# A nanobody against a SigE family sigma factor

The target is a SigE family sigma factor, a bacterial protein that directs RNA polymerase to promoters. The site is largely helical, with adjoining loops, and mixes hydrophobic and charged side chains.

Target sequence: MPVPRRTDRGGTGPGGTEPGALGRDGAGDGFEDFARASQRRLYRTAYLLCGDPESARDLTQTTLAKVFQHWRRVSAADRPEAYARTVLTRTYLAERRRRLRDLLAHTPIDVPRAAVGPELTVTLLAALARLPPRARAMVVLRYWEDLSVESVAGLLGCSESTVKSQCSRSLARLREQLGPAHVYTTQS

Starting nanobody: EVQLVESGGGLVQPGGSLRLSCAASGRGFEFYVVAWYRQAPGKGRELVAGITTKGKAFYADSVKGRFTISRDNAKNTLYLQMNSLRPEDTAVYYCAAGFAFIIGDGFGNPSPYQYWGQGTLVTVSS

Backbone model:
């Protein structure tokens, strides 16, 4: 077995380390591993909220940048995934408030995408896009992220009763739009 | 769109073990709550176990501690490990899937599940 090169880093030269060693040791310790482990999950949440790949990528990157800026504090709190989820959701809602203001100021909005394909994911995204942004965030947090009613209420700054009622109405709308389960019964 | 195919059923003695598999074809498996239901002769379908999109498992009281549900999203597959089998576990076992946003909190209600397999028979007898 060859001797590991690390034991032969004979250069004990003072500060012969790379400039990134200080950044990686101090501010970025573990962030790269966190980002790699979290990026796909954050992107999928962002995709369900935003409805398109480009906006979802932008939201994900903004979220990761904010986590990086506060990494020392976030990693010490032992819940970086929860922090990232909160940042992602709040950033999304802030952007949607800005867009609503802009649209009311000068252009009519929004057509759901002309979803011609039978792609079930496309149909789901179209249905979610018809929910108001806050209600959409509630159902995504509750049923995609598996958060408790209490956690969602805390994240969004509303009552548990509000979360329960908004989720109930939103599920009813999604069920109407996506169709009943009777397709399964006729298939058997 | 999504097709579900169960396998792994068979004849086993009381106290034995079986592992059921459910292969899903189609796209978007990761967005589904998936579950095992069973139906004994002359009875309705009942929930056995389910697992959310994030891997949170839930079980019927009658199988807790004996059965373990799991999912592998990379392989689009749902599993049920059944240990300490009893004659009352004899049933046709069905794989079911539905969008999490349709299932909501109602995991035990079979109605919102959109896709069902054809079933695999498990017989537990001496």
């Amino acid at each position: 077995m060859p001797v590991p090169r690390r034991t032969d880093r004979g250069g004990t030269g003072p500060g012969g380390t790379e400039p990134g060693a200080l950044g990686r040791d101090g501010a970025g310790d573990g962030f790269e591993d966190f980002a790699r482990a979290s990026q796909r999950r954050l992107y999928r949440t962002a995709y369900l909220l935003c409805g398109d790949p480009e906006s979802a990528r932008d939201l994900t990157q903004t979220t990761l940048a904010k986590v990086f800026q506060h990494w020392r504090r976030v990693s010490a709190a032992d819940r970086p995934e929860a922090y990232a989820r909160t940042v992602l959701t709040r950033t999304y809602l802030a952007e949607r408030r800005r867009r609503l203001r802009d649209l009311l100021a000068h252009t009519p909005i929004d057509v759901p995408r002309a979803a011609v394909g039978p792609e079930l994911t496309v149909t789901l995204l179209a249905a979610l896009a018809r929910l108001p942004p806050r209600a959409r965030a509630m159902v995504v947090l509750r049923y995609w992220e598996d958060l408790s009613v209490e956690s969602v209420a805390g994240l969004l700054g509303c009552s548990e009763s509000t979360v329960k009622s908004q989720c109930s109405r939103s599920l009813a709308r999604l069920r109407e739009q996506l169709g009943p389960a009777h397709v399964y019964t006729t298939q058997s | 769109e999504v097709q579900l195919v169960e396998s792994g059923g068979g004849l086993v003695q009381p106290g034995g073990s079986l592992r059921l598999s459910c292969a899903a074809s189609g796209r978007g498996f990761e967005f589904y709550v998936v579950a095992w239901y069973r139906q004994a002769p002359g009875k309705g379908r009942e929930l056995v176990a389910g697992i959310t999109t994030k891997g949170k498992a839930f079980y019927a009281d009658s199988v807790k501690g004996r059965f373990t549900i799991s999912r592998d999203n990379a392989k689009n597959t749902l599993y049920l490990q059944m240990n300490s089998l009893r004659p009352e576990d004899t049933a046709v076992y069905y794989c079911a899937a539905g969008f999490a946003f349709i299932i909501g909190d109602g995991f035990g209600n079979p109605s919102p599940y959109q896709y069902w397999g054809q079933g695999t028979l498990v017989t537990v007898s001496s």

All structures and changes in binding described here are computed rather than measured. Numbering runs sequentially along each chain, without an antibody scheme. Each step modifies the template, meaning the best design so far.

## CDR3 and the target helices

Step 1 is G104W/Q114W. The binder's Gly104 grazes target Tyr143, Leu171 and Arg175, while its Gln114 rests against target Tyr184. The variant ranks far worse and cannot be placed reliably. Tryptophan may crowd the space around position 104, but either substitution could be responsible.

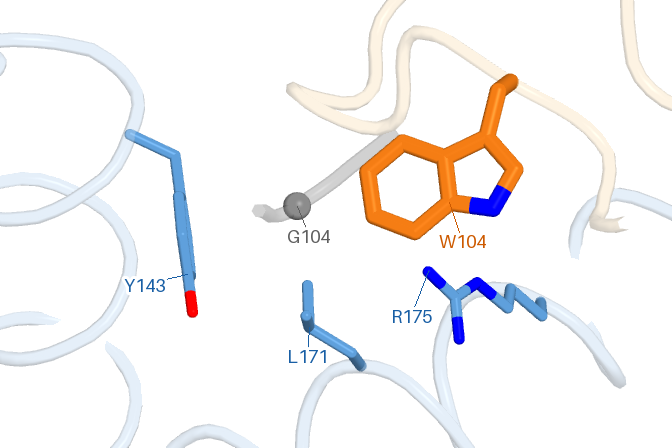
G104W overlaid on the template's pose, with the old residue gray, the new one orange, and target Tyr143, Leu171 and Arg175 blue. Only one of the repeated predictions is pictured each time, with dashes for its possible hydrogen bonds; the description keeps to bonds found in a majority of the models.

In step 2, D105E/Y115R changes an aspartate salt-bridged to target Arg142 and a tyrosine lying against target Leu120. The pair is predicted to diminish binding sharply, and its position on the target is uncertain. A longer acid might misalign the bridge, and arginine may suit a leucine neighbor poorly.

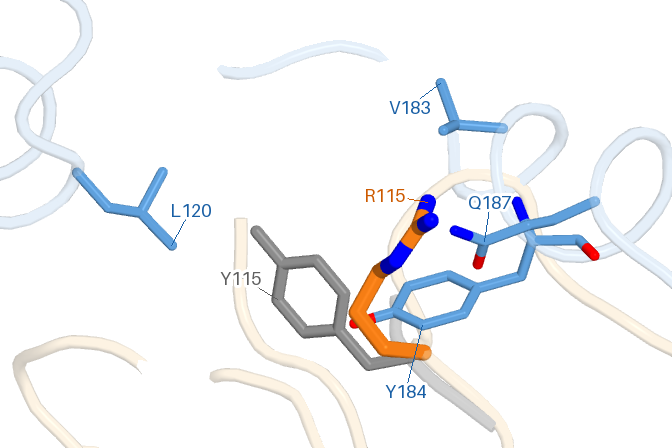
Y115R overlaid on the template's pose, with target Leu120, Val183, Tyr184 and Gln187.

Step 3, F99M, replaces a ring touching target Leu120 and Leu124. By the model, this variant is far less likely to bind. No dependable structure emerges, but flexible, unbranched methionine may brace CDR3 less well than a stiffer side chain.

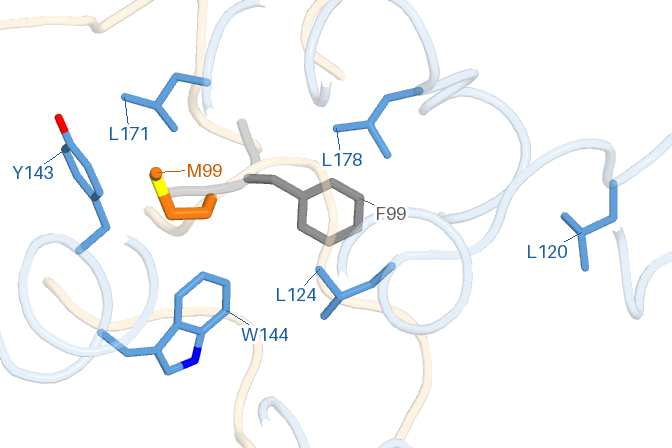
F99M among target residues including Leu120, Leu124 and Leu178.

Step 4, G104T/S111D, alters the glycine near target Tyr143, Leu171 and Arg175, plus a serine with no lasting target contact. It comes out far behind in the prediction, with its contacts unresolved. Both variants lacking Gly104 fare badly, suggesting a need for its smallness or backbone freedom, though neither isolates it.

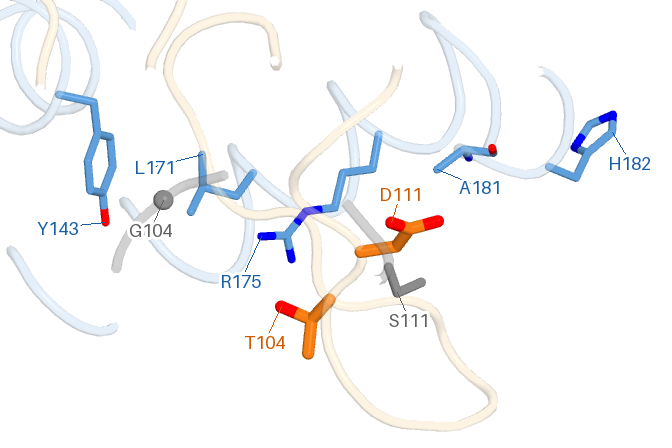
G104T/S111D overlaid on the template's pose, with target Tyr143, Leu171, Arg175, Ala181 and His182.

## Hydrophobic contacts of CDR2 and CDR3

Step 5 makes T53E in CDR2, where threonine sits against target Trp144. The substitution is expected to reduce affinity greatly. The model finds no convincing placement, perhaps because a long, charged side chain fits poorly beside that ring and near the target's acidic Asp146.

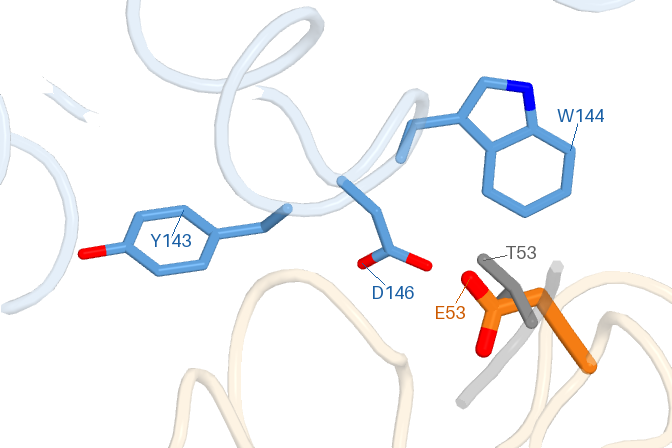
T53E with target Tyr143, Trp144 and Asp146.

Step 6 is I102Y/Q114G. The binder's Ile102 contacts target Arg175 and Leu178 and hydrogen-bonds to that arginine through its backbone, while its Gln114 meets target Tyr184. This pair ranks far worse, leaving no trustworthy complex. Tyrosine may be the wrong shape here, although losing the glutamine could also matter.

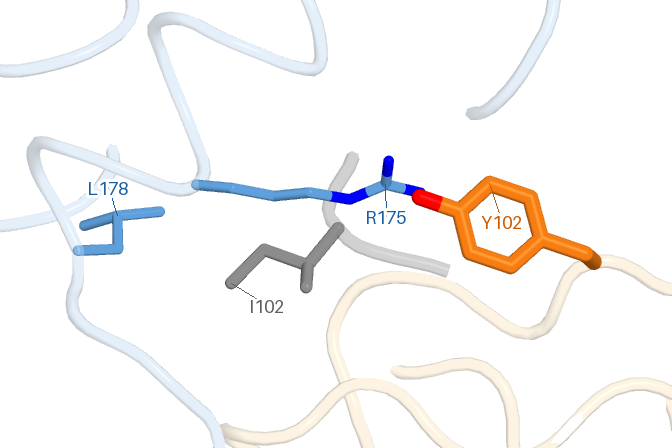
I102Y overlaid on the template's pose, with target Arg175 and Leu178.

In step 7, Y115H shrinks the ring beside target Leu120. Predicted binding is about unchanged, so the starting design remains the template. Histidine makes no consistent target contact, which suggests that the tyrosine's contact contributes little.

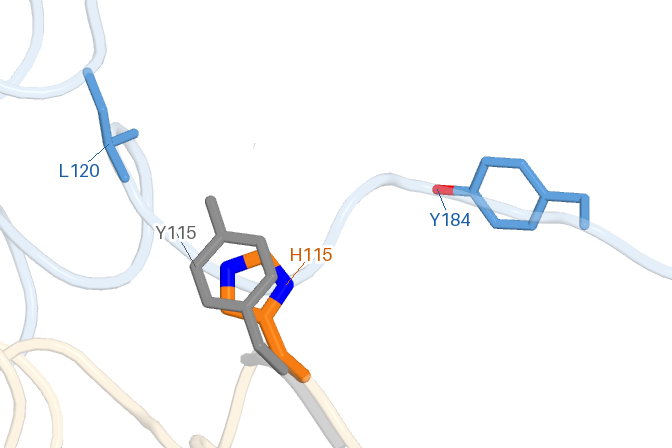
Y115H with target Leu120 and Tyr184.

## Around target Trp144, Glu145 and Asp146

Step 8 is K54R/P112K. The binder's Lys54 touches target Arg41, Trp144, Glu145 and Asp146, whereas its Pro112 has no regular partner. The pair is predicted to boost binding and becomes the template. Arg54 forms a salt bridge with target Glu145, and the binder's Glu30 and Phe101 gain contacts with target Trp144 and Tyr143, respectively. The bridge may outweigh the like charges nearby (target Arg41 and Arg85 by Arg54, target Arg175 by Lys112), but the credit cannot be divided between the substitutions.

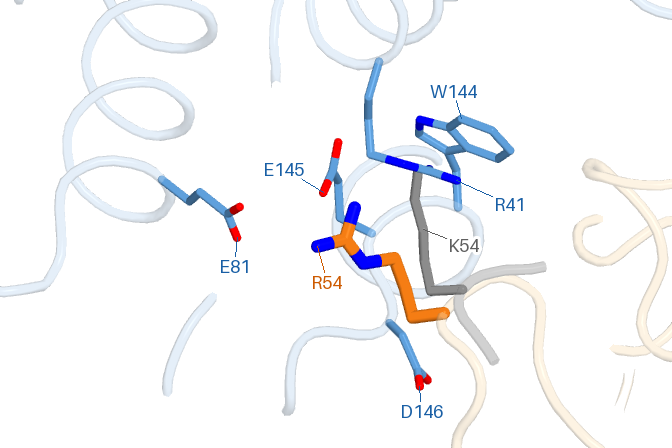
K54R with target Arg41, Glu81, Trp144, Glu145 and Asp146.

Step 9, F31M, replaces a CDR1 ring that now meets target Leu48, Leu120 and Trp144. It ranks about level and is not kept. Methionine loses Leu120 but retains the other partners, which apparently suffices.

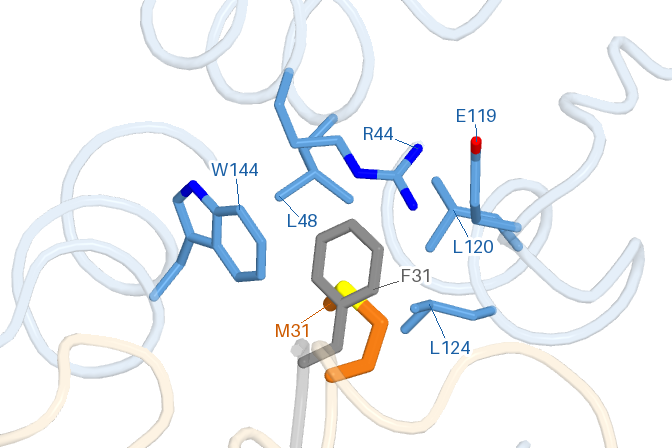
F31M among target residues including Leu48, Leu120 and Trp144.

Step 10 is T53V. In this template, the threonine both touches target Trp144 and hydrogen-bonds to its backbone. Expected affinity hardly moves, and threonine stays. Valine keeps the packing without the bond. Elsewhere, binder Lys56, Asp105 and Gln114 gain contacts while Glu30 loses target Trp144. Compact, branched shape may matter more than the hydroxyl, or these adjustments may compensate.

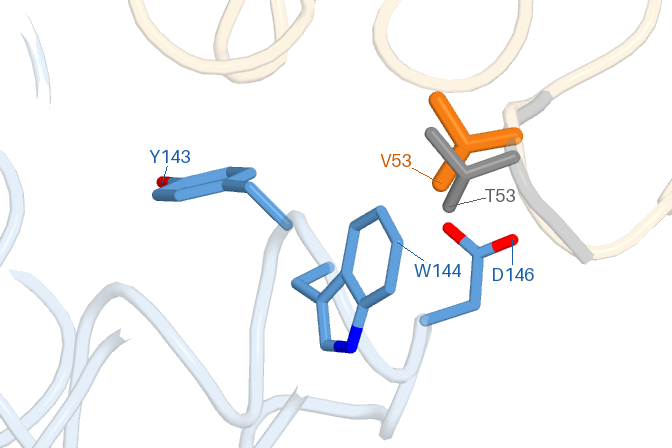
T53V with target Tyr143, Trp144 and Asp146.

Step 11, T53W/I103A, changes the same threonine and an isoleucine that only brushes target Arg175. The model rates the variant much less likely to bind and cannot settle its position. Tryptophan is plausibly too large for a space that accepts threonine or valine, though the alanine may contribute.

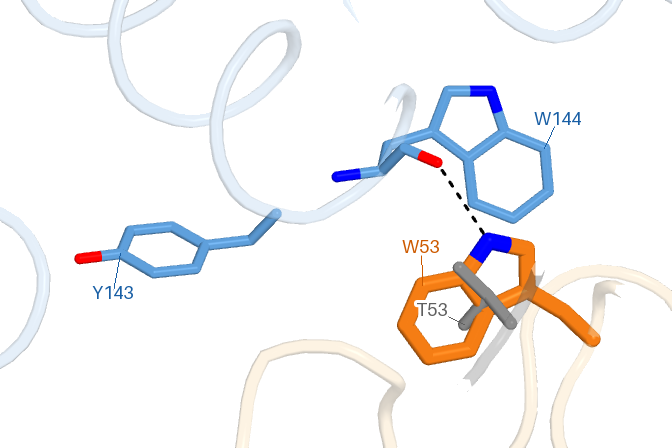
T53W with target Tyr143 and Trp144.

In step 12, T52H/T53F replaces neighboring threonines, hydrogen-bonded respectively to target Asp146 and the backbone of target Trp144. The prediction puts it far behind the template. Its contacts are uncertain, but two rings could well push CDR2 away from this surface.

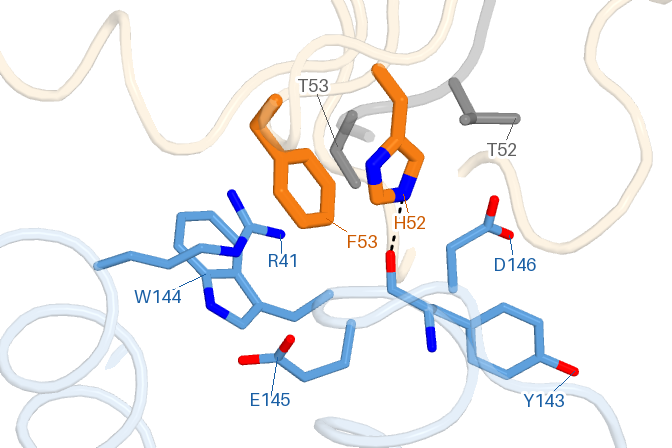
T52H/T53F with target Arg41, Tyr143, Trp144, Glu145 and Asp146.

Step 13, K56R, exchanges a lysine that just reaches target Asp146. It is expected to enhance affinity and is carried forward. Arg56 forms a salt bridge with Asp146, and the binder shifts on the target. Since the charge is unchanged, arginine's reach and broad hydrogen-bonding group probably account for the gain.

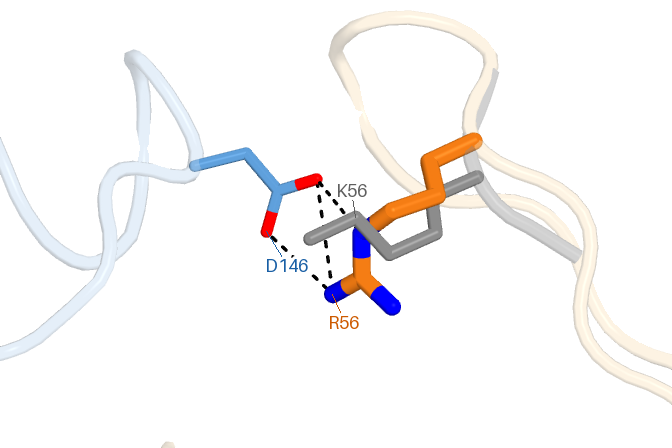
K56R with target Asp146.

## The CDR loops across the site

Step 14 is F99I/F107R. The binder's Phe99 now lies against target Leu120 and Leu178, while its Phe107 has no persistent target contact. The variant comes out ahead in the prediction and becomes the template. Ile99 only skims those leucines, but Arg107 forms a salt bridge with target Asp146. Binder Ile103 also gains a backbone hydrogen bond to target Arg175, and Asp105 settles against target Tyr143. The bridge is a plausible cause, and branched isoleucine may support the loop better than methionine, but neither substitution is tested alone.

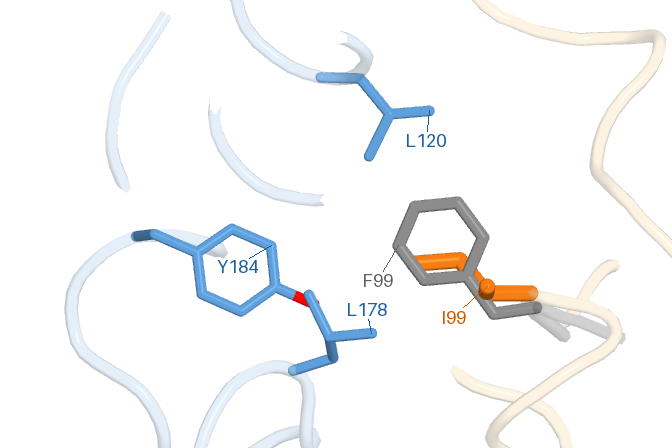
F99I with target Leu120, Leu178 and Tyr184.

Step 15 is T53A/A100K. The threonine now hydrogen-bonds to the backbone of target Tyr143 and Trp144, and the alanine nestles against Tyr143. Together the substitutions are predicted to diminish binding severely, and no reliable arrangement results. Alanine cannot make the threonine's side-chain bonds and lysine may lack room, so either could be at fault.

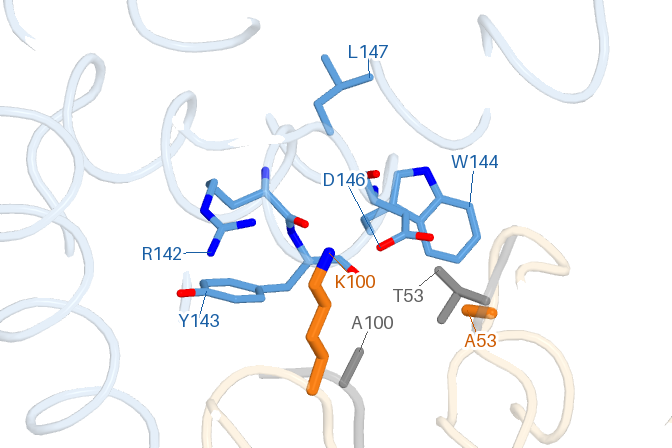
T53A/A100K overlaid on the template's pose, with target residues including Tyr143, Trp144 and Asp146.

Step 16, E30R, reverses the charge of a CDR1 residue that touches target Trp144 and forms a salt bridge with target Arg44. It ranks worse and is dropped. Arg30 still touches both, so the likely cost is attraction turned into repulsion.

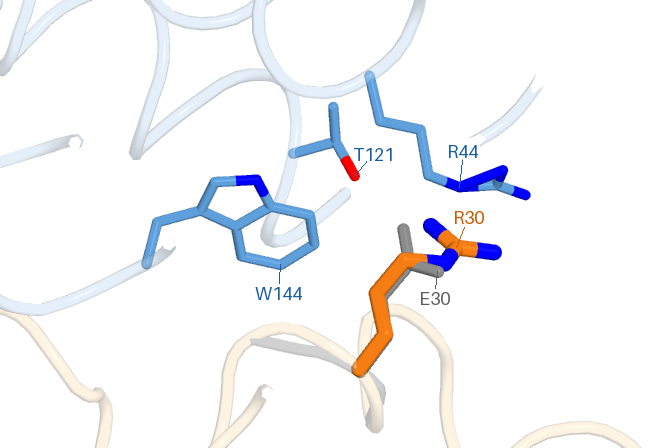
E30R with target Arg44, Thr121 and Trp144.

Step 17 is I102P/K112L. The isoleucine contacts target Leu178 and makes its backbone bond to target Arg175, whose positive charge lies near the lysine. By the model, the variant is far less likely to bind. Leu112 meets Arg175, but Pro102 has no stable contact and the binder shifts. Its Phe31 gains contacts with target Arg44, Tyr47 and Trp144, while its Glu30 loses packing and its Thr52 loses the bond to target Asp146. Proline may distort CDR3, although its effect is not isolated.

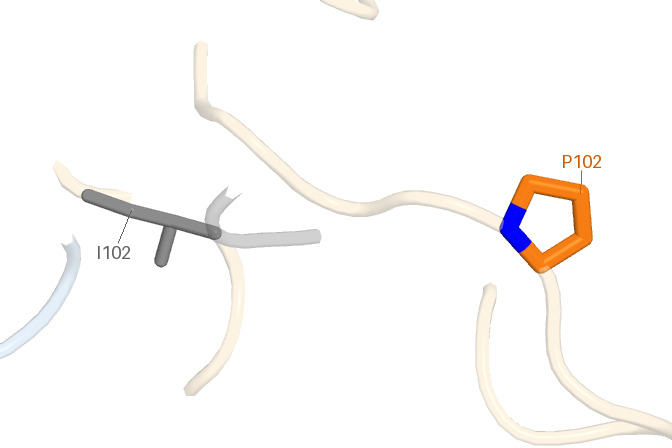
I102P, with the template overlaid on the variant's pose and no target residue near enough to draw.

## The whole interface

The best design is the template from step 14, carrying K54R/K56R/F99I/F107R/P112K. It ranks far better than the start, and its interface is predicted with confidence.

Final nanobody: EVQLVESGGGLVQPGGSLRLSCAASGRGFEFYVVAWYRQAPGKGRELVAGITTRGRAFYADSVKGRFTISRDNAKNTLYLQMNSLRPEDTAVYYCAAGIAFIIGDGRGNPSKYQYWGQGTLVTVSS

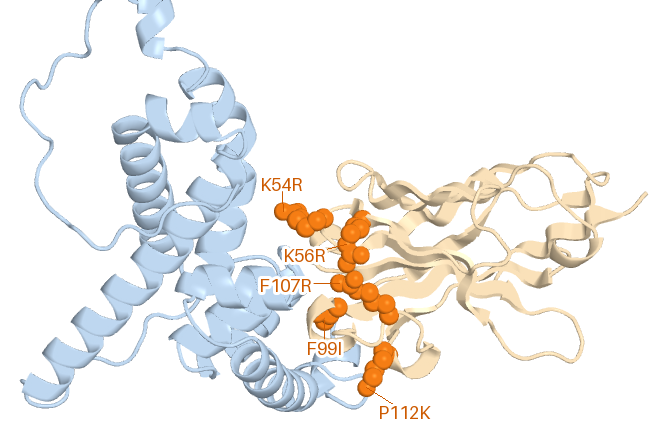
The final complex, with the target pale blue, the binder pale orange, and side chains that differ from the start as orange spheres.

The predictions favor positive charge around the target's acidic loop. Binder Arg56 and Arg107 form salt bridges with target Asp146, Thr52 hydrogen-bonds to it, and Arg54 lies against Glu145, though without its earlier bridge. Of these arginines, only Arg56 shows a benefit in isolation. Acids suit the target's basic positions, with binder Glu30 facing Arg44 and binder Asp105 facing Arg142.

The modelled hydrophobic center is binder Phe101, never varied here, among target Leu124, Leu128, Val139, Val140, Tyr143 and Leu174. Beside it, the backbone of binder Ile102 and Ile103 holds target Arg175. Binder position 31 accepts phenylalanine or methionine, while position 53 favors compact threonine or valine.

The predictions argue against glutamate at binder position 53, methionine at 99 and arginine at 30. On the less certain evidence of paired substitutions, they also favor avoiding rings at 52 and 53, keeping Ala100 and Gly104 small, and retaining isoleucine at 102.